# Antibody Fv substitutions at a bacteriohemerythrin interface

Target, bacteriohemerythrin: MQRGSLKIEWDESLMTGNRIIDLQHKYLIDIINELAEAIEAGTAGSVISKIINLLKYYTLWHFEREEQCMERYKCPMAEQNKSAHGKFIETFESFQEEYRQSGGTEDIAMRMYTELTDWLVKHIKKIDMGIEPCIHSYESSKNGND

Starting Fv, with each chain numbered sequentially: VH: EVQLQESGAELMKPGASVKISCKATGYTKSDYEVEWIKQRPGHSLEWIGEIDPDSGNTYYNEKVKGKVTFTADASSNTAYMQLSSLTSEDSAVYYCARHVNSQVYWGQGTTLTVSS VL: DIELTQSPATLSVTPGDSVSLSCRASQSVYFFLHWYQQKSHESPRLLIKYQVLLQSGIPSRFSGSGSGTDFTLSINSVETEDFGVYFCQQFDDLFPTFGGGTKLDIK

Structure prediction before any mutation:
Amino acid sequence: MQRGSLKIEWDESLMTGNRIIDLQHKYLIDIINELAEAIEAGTAGSVISKIINLLKYYTLWHFEREEQCMERYKCPMAEQNKSAHGKFIETFESFQEEYRQSGGTEDIAMRMYTELTDWLVKHIKKIDMGIEPCIHSYESSKNGND
Amino acid sequence: EVQLQESGAELMKPGASVKISCKATGYTKSDYEVEWIKQRPGHSLEWIGEIDPDSGNTYYNEKVKGKVTFTADASSNTAYMQLSSLTSEDSAVYYCARHVNSQVYWGQGTTLTVSS
Amino acid sequence: DIELTQSPATLSVTPGDSVSLSCRASQSVYFFLHWYQQKSHESPRLLIKYQVLLQSGIPSRFSGSGSGTDFTLSINSVETEDFGVYFCQQFDDLFPTFGGGTKLDIK
């Protein structure tokens, strides 16, 4: 089987155009890459669990900021985004419990990493890309310049 | 292996301008910002700002507005910082830094001495 | 600007001692804090990311703790190679800032 890097590389395809959101996404990806590195190194399950907990807290923090932004600017995708965030957290918590019950098996860690990263990249590209256009549209209608 | 190579030490007179370079080798992707950090002798580190080498977008610490200009050449994987109207307060070591994946890489530092 | 206040400014110890270095932020920076080591005439070296993630190649005697506004770097059983200056850095805001540093000296 092909073995490539597990890490997500930041590039323009992930940029929303909003500097604050993009910075938050960069930090989230950096923590995801710490998890990938720990899995590839065969690191102890207690260390992997610490990174998983950090990732969960950063994700919740980021989701809250993103939802507040969409609410402030009355973005049409705000409810869809909030619902998607809720489902992601449920999935994350399900994997975290499965990992704990297994005693920290590499197979579960790899599945969790793959599922979470696939979801995150799709979410950024499909929903979060709407944030900056939404802000511009809101500001334009408020100023009457459109 | 990723390495950041800065230009050599500079001895300058007050009022002059200087341009410091930072070349990345061993990793040619330029999707991460290049950061610049100043350290005067006996002082802490001070973030000067950053440049995205692909877009040319820059972000400056308010304290250095009008003093510093960032540029980049993505084809040579090199970032530049120009300091103008040099004074003795500009005498410092200047570092470039780059976040690549989970790692932080630092240049070796460029010592700038401004002396009459 | 978010100010980071490090204490003590200088800490003199004998190899084998255990120490704690403090970094306090003027407002909450949540988990967005890094620790750097800088030895004389060298570039800074990243020790800990996000206050808890020990970086590859850094000895396990280093650890970080705290959150929000109050952060600690701990070194269990200081070795002679650990002497130098330690900086905390926050990056929660658009403009990263560094603490004033704690110099770890041999007694």

All structures and binding changes described here are computed predictions, not measurements.

## CDR-L1 and other loop contacts

The first variant combines light-chain Y30D and F32Y. Tyr30 rests on target Trp61 and hydrogen-bonds to Arg65, while Phe32 lies against target Tyr58 and Trp61. With these substitutions, the Fv is predicted to bind much worse than the starting design, which remains the reference. No reliable pose emerges, but added polarity may suit this aromatic patch poorly.

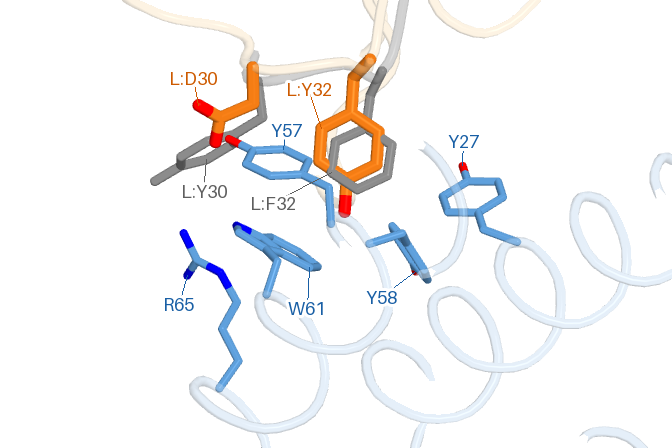
Light-chain Y30D and F32Y near target Tyr58, Trp61 and Arg65, with old side chains gray, new ones orange and target residues blue. Throughout, dashed lines are the polar contacts of just the one model drawn; a bond that most other predictions lack is treated as absent in the text.

Heavy-chain Y59R replaces a ring lying on target Arg19, and light-chain Y30F removes the hydroxyl from the residue bonded to target Arg65. The pair renders the modelled Fv less sticky and is dropped. Its pose is uncertain, though one arginine could plausibly repel the other.

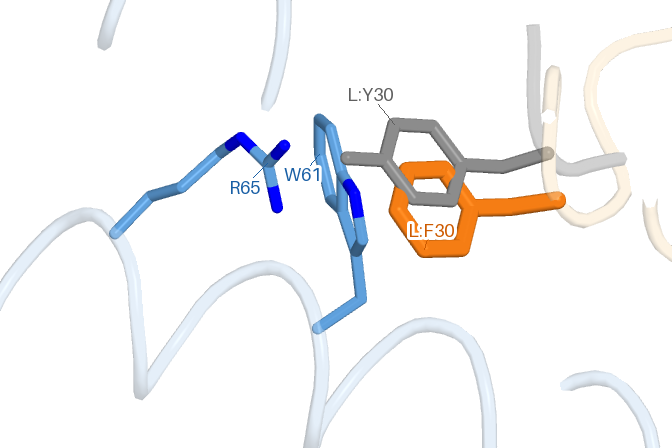
Light-chain Y30F with target Trp61 and Arg65.

Heavy-chain S102A alters a serine that only grazes the target around Asn33, Glu34 and Glu37. It comes with light-chain Y30R, at the contact with target Trp61 and Arg65. Predicted affinity turns out far lower. The complex cannot be placed with confidence, so repulsion from target Arg65 is only a possible cause.

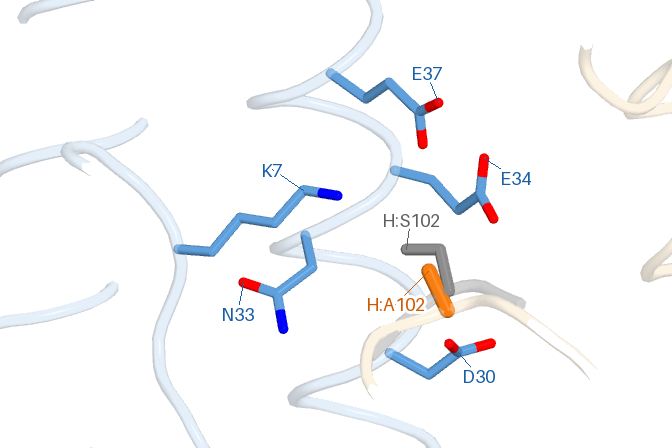
Heavy-chain S102A with target Lys7, Asp30, Asn33, Glu34 and Glu37.

Next come heavy-chain D31K and light-chain F91H. Asp31 touches target Trp10 and Asp11, while Phe91 meets target Tyr27 through both packing and a backbone hydrogen bond. With both in place, computed binding falls sharply, and no dependable pose results. Histidine may be too polar a partner for target Tyr27.

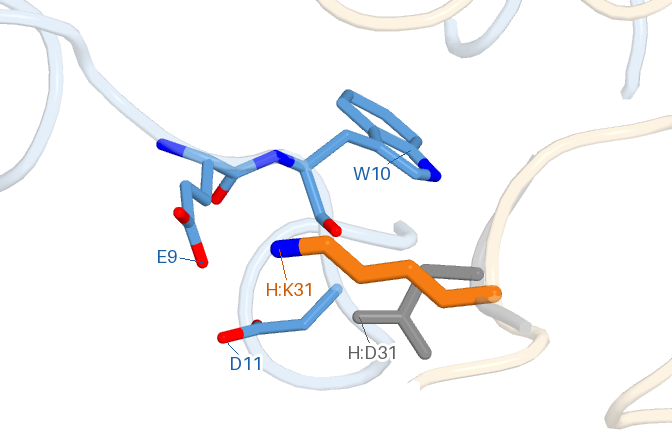
Heavy-chain D31K, overlaid on the reference pose, with target Glu9, Trp10 and Asp11.

Heavy-chain Q103A trims a residue that merely brushes target Glu37, while light-chain F32Y again changes the ring against target Tyr58 and Trp61. The predicted verdict is a large loss. The pose is unresolved, but F32Y is the likelier cause, since the glutamine makes so little contact.

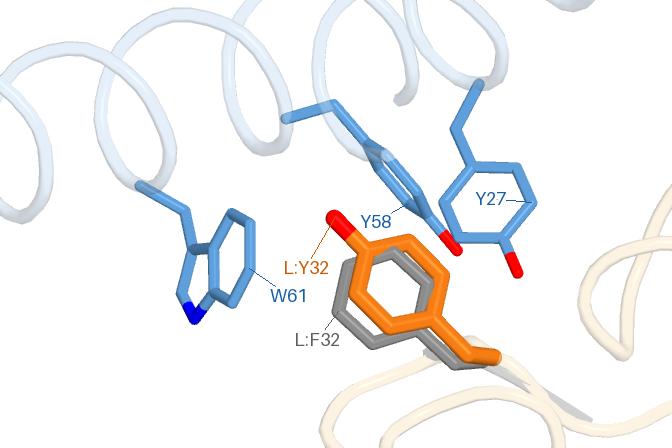
Light-chain F32Y, overlaid on the reference pose, with target Tyr27, Tyr58 and Trp61.

## CDR-L2 and the heavy-chain loops

Heavy-chain Q103K, at the same marginal contact with target Glu37, is paired with light-chain Y50I. Tyr50 hydrogen-bonds to target Asp30 and nestles against Asp30, Ile31 and Leu54. If both are made, the Fv is expected to bind far worse. No trustworthy pose is available, but isoleucine has neither the reach nor the hydroxyl to make that bond.

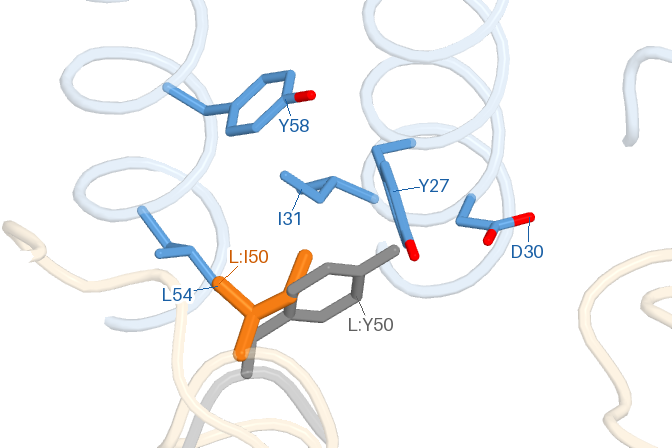
Light-chain Y50I with target Asp30, Ile31 and Leu54.

Heavy-chain D52Y and S102T change two little-used positions: Asp52 has no persistent target contact, and Ser102 only skims the surface. Together they make the Fv much stickier in the prediction, and this variant becomes the reference.

Tyr52 rests on target Glu12 and hydrogen-bonds to Lys26. Thr102 fits against target Asn33, Glu34 and Glu37, hydrogen-bonding to the last. Heavy-chain Ser55 also gains a bond to target Glu12, while heavy-chain Tyr32 loses its packing on target Trp10. Both new side chains probably help by filling space while offering a hydroxyl to a polar surface, although their contributions cannot be separated.

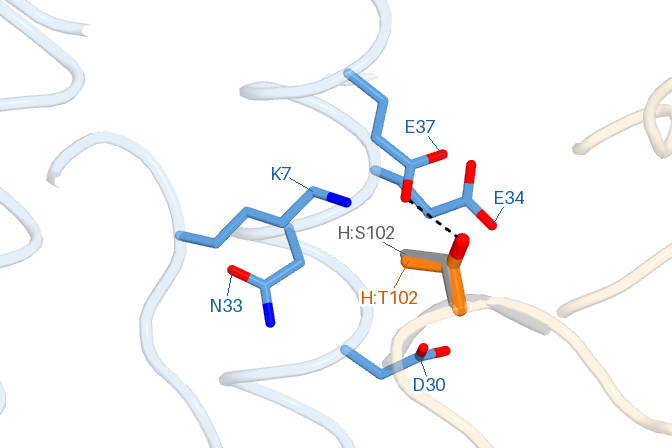
Heavy-chain S102T with target Asn33, Glu34 and Glu37.

Light-chain Y50H changes the tyrosine bonded to target Asp30, and light-chain V52W enlarges a valine in glancing contact with target Lys50 and Leu54. Modelled affinity turns out far lower, so both are discarded. With no firm pose, the reasons are tentative: histidine may fall short of the aspartate, or tryptophan may crowd the helix.

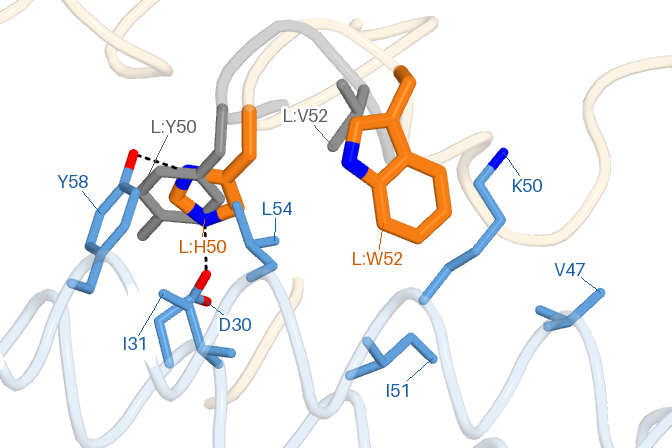
Light-chain Y50H and V52W with target Asp30, Ile31, Lys50 and Leu54.

Light-chain Y50D alters the same tyrosine, alongside light-chain L53M, whose leucine lies on target Glu34 and Leu54. Predicted binding drops steeply, again without a reliable pose. An aspartate here would presumably repel target Asp30 and leave Ile31 poorly covered.

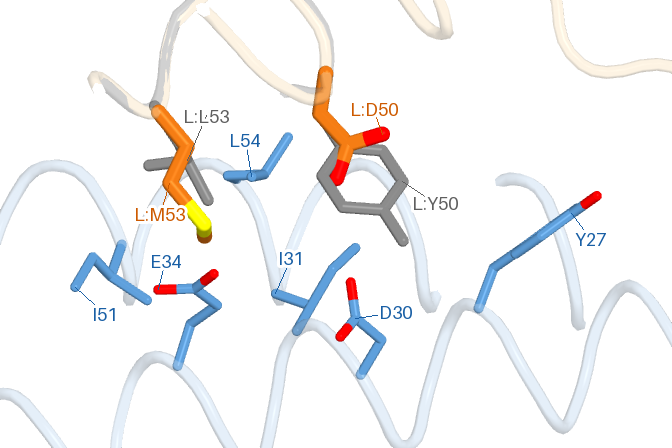
Light-chain Y50D and L53M, overlaid on the reference pose, with target Asp30, Ile31, Glu34 and Leu54.

## CDR-L3 and its surroundings

Heavy-chain Y32N replaces a ring that now only brushes target Glu9 and Trp10, and light-chain F91L replaces one lying on target Tyr27. The computed verdict is a gain, and both substitutions enter the reference.

Leu91 keeps the contact with target Tyr27, and Asn32 only grazes target Glu9. Elsewhere, heavy-chain Tyr52 reaches target Met15 and light-chain Gln55 hydrogen-bonds to target Glu34. The smaller side chains may let the Fv settle more closely.

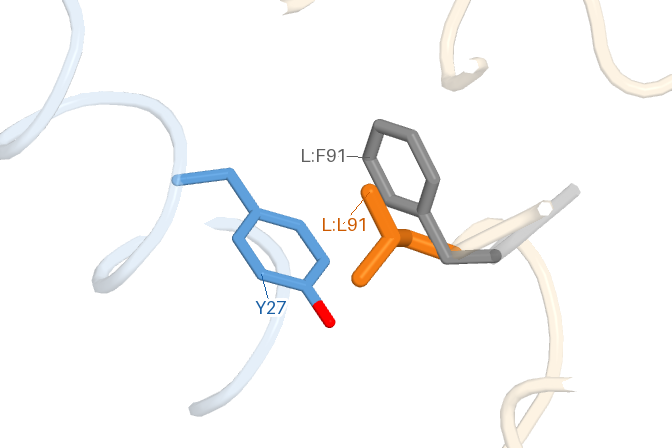
Light-chain F91L with target Tyr27.

Light-chain K49E reverses the charge of a framework lysine that forms salt bridges with target Asp30 and Glu34. Light-chain Y50W enlarges its neighbor, which touches target Tyr27, Asp30, Ile31 and Leu54. With these changes, the Fv is predicted to bind far worse. The pose is indeterminate, but glutamate would face two like charges, and tryptophan lacks the tyrosine hydroxyl.

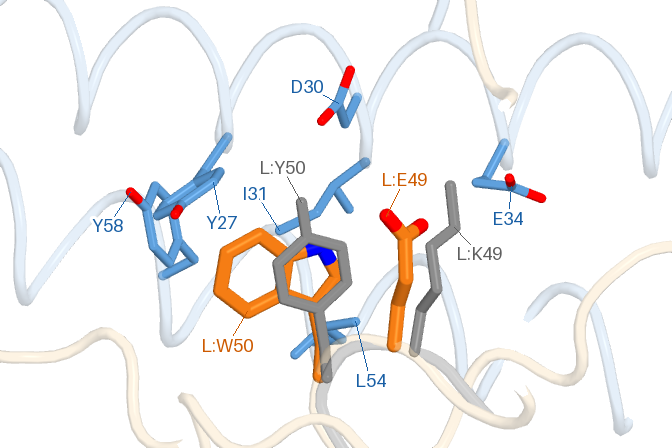
Light-chain K49E and Y50W with target Tyr27, Asp30, Ile31, Glu34 and Leu54.

Heavy-chain Y59Q removes the ring on target Arg19, while light-chain L91F restores phenylalanine against target Tyr27. The modelled Fv becomes much less sticky, and the reference stands.

Gln59 trades packing for a hydrogen bond to target Arg19, and Phe91 makes a backbone bond to target Tyr27. Heavy-chain Lys29 gains packing on target Glu9, but light-chain Tyr50 loses it on target Tyr27. The added bonds apparently do not repay the lost ring contacts.

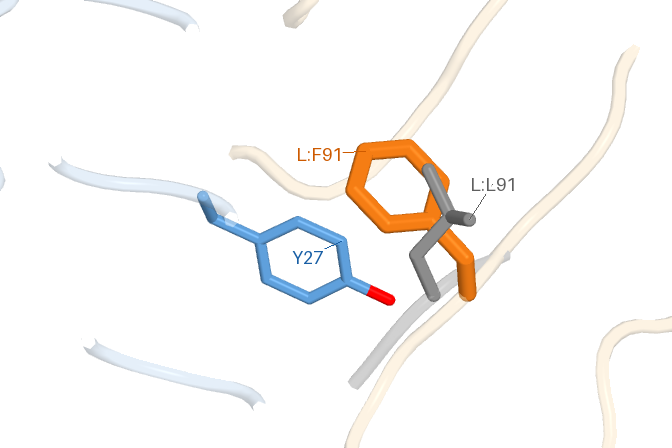
Light-chain L91F with target Tyr27.

## The aromatic patch and the interface rim

Light-chain Y30F and F32L are tested together. Tyr30 touches target Trp61 and Arg65, hydrogen-bonding to the latter, and Phe32 touches target Tyr27, Tyr58 and Trp61. Predicted affinity turns out higher, making this the new reference.

Phe30 gives up target Arg65 and spreads across Tyr57, Tyr58 and Trp61, while Leu32 keeps all its predecessor's partners. Heavy-chain Lys29 also gains packing on target Glu9. The smaller leucine may make room for Phe30 on the aromatic patch. The earlier loss with Y30F may therefore reflect Y59R or the different surroundings.

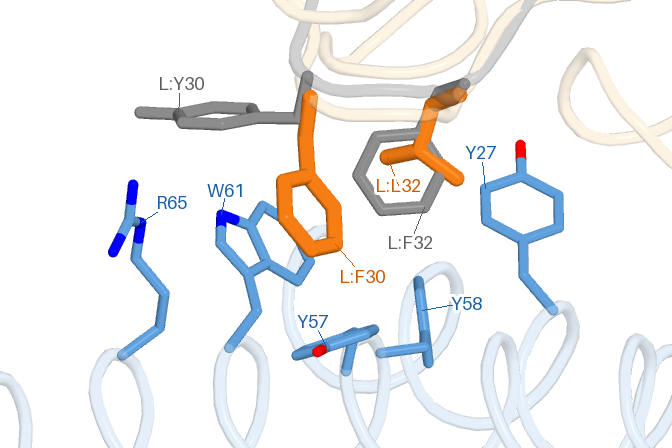
Light-chain Y30F and F32L with target Tyr27, Tyr57, Tyr58, Trp61 and Arg65.

Heavy-chain S30T changes a serine with no lasting target contact, and light-chain V52I extends a valine now resting on target Lys50 and Leu54. Computed binding stays about level, and neither is kept. Thr30 remains unengaged and Ile52 touches the same residues, so the extra bulk seems to add little. Heavy-chain Asp31 also comes near the like-charged target Glu9.

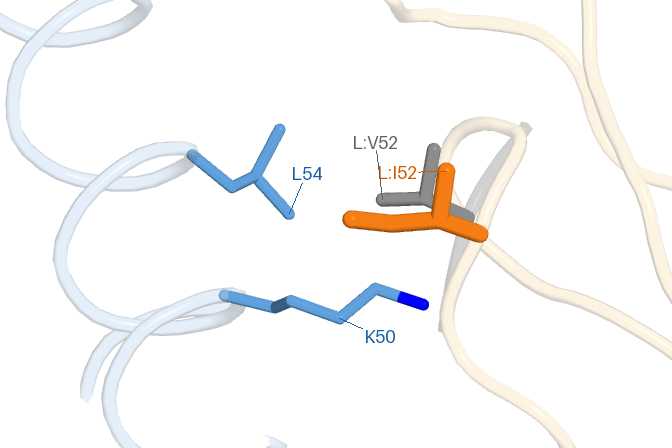
Light-chain V52I with target Lys50 and Leu54.

Heavy-chain S30T recurs with heavy-chain N57K, which replaces an asparagine hydrogen-bonded to target Glu12. The predicted verdict is roughly neutral, leaving the reference unchanged. Thr30 again finds no partner, while Lys57 leans on target Met15 instead of bonding to Glu12, possibly an even exchange.

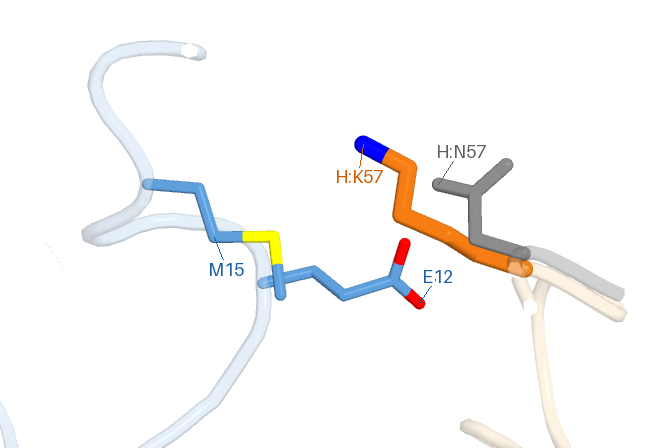
Heavy-chain N57K with target Glu12 and Met15.

Heavy-chain Y59F removes the hydroxyl from the ring on target Arg19, and light-chain L32Y replaces the leucine among target Tyr27, Tyr58 and Trp61. If both are made, the Fv is expected to bind much worse, so neither is retained.

Phe59 touches target Met15 as well as Arg19, and Tyr32 keeps the leucine's partners while hydrogen-bonding to target Tyr58. Light-chain Phe31 and Asp92 gain packing on target Tyr58 and Trp61, respectively. These contacts do not explain the loss, although every variant with light-chain Tyr32 fares badly.

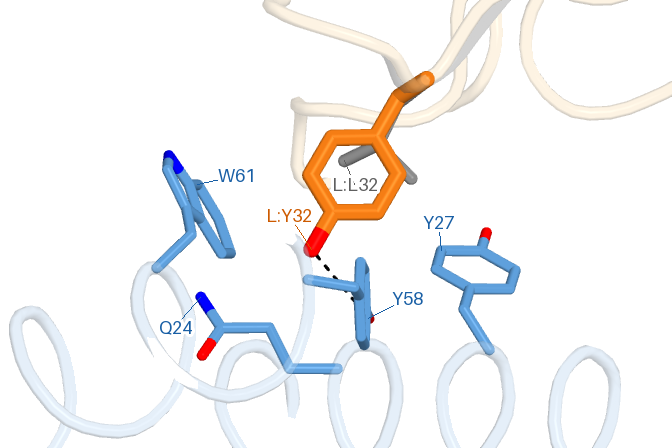
Light-chain L32Y with target Gln24, Tyr27, Tyr58 and Trp61.

## The complete interface

The best design carries heavy-chain Y32N, D52Y and S102T and light-chain Y30F, F32L and F91L. It has a confidently modelled interface and is predicted to bind far better than the starting Fv.

Final sequence: VH: EVQLQESGAELMKPGASVKISCKATGYTKSDNEVEWIKQRPGHSLEWIGEIYPDSGNTYYNEKVKGKVTFTADASSNTAYMQLSSLTSEDSAVYYCARHVNTQVYWGQGTTLTVSS VL: DIELTQSPATLSVTPGDSVSLSCRASQSVFFLLHWYQQKSHESPRLLIKYQVLLQSGIPSRFSGSGSGTDFTLSINSVETEDFGVYFCQQLDDLFPTFGGGTKLDIK

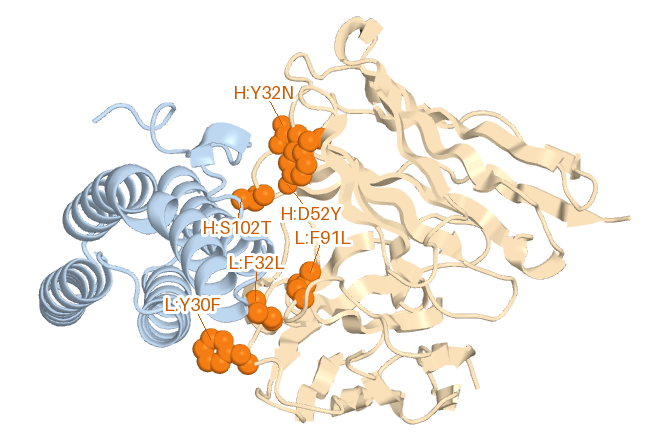
The final complex, with the target pale blue, the Fv pale orange and side chains that differ from the start as orange spheres.

Because substitutions were always paired, preferences at single positions are inferences. Against the target's aromatic patch of Tyr27, Tyr57, Tyr58 and Trp61, the predictions favor nonpolar light-chain residues: phenylalanine at 30 and leucine at 32 and 91. They disfavor charge at 30 and tyrosine at 32.

Along the target's acidic stretch from Asp30 to Glu37, they favor a positive charge and hydroxyl donors: light-chain Lys49 and Tyr50 and heavy-chain Thr102. Every variant replacing light-chain Tyr50 suffers a large predicted loss, and acidic residues at 49 or 50 appear best avoided. Nearby, light-chain Phe31, Val52 and Leu53 provide nonpolar cover for target Leu54.

Toward the target's N-terminus, the predictions favor heavy-chain Tyr52 against target Glu12 and Met15, and heavy-chain Tyr59 on target Arg19, where arginine, glutamine and phenylalanine each accompany a loss. Heavy-chain Lys29, Glu33 and Glu50 supply complementary charges to target Glu9, Lys26 and Arg19, respectively, though none was varied. Overall, the predictions favor close packing with these polar contacts preserved, and an added hydrogen bond does not by itself ensure a gain.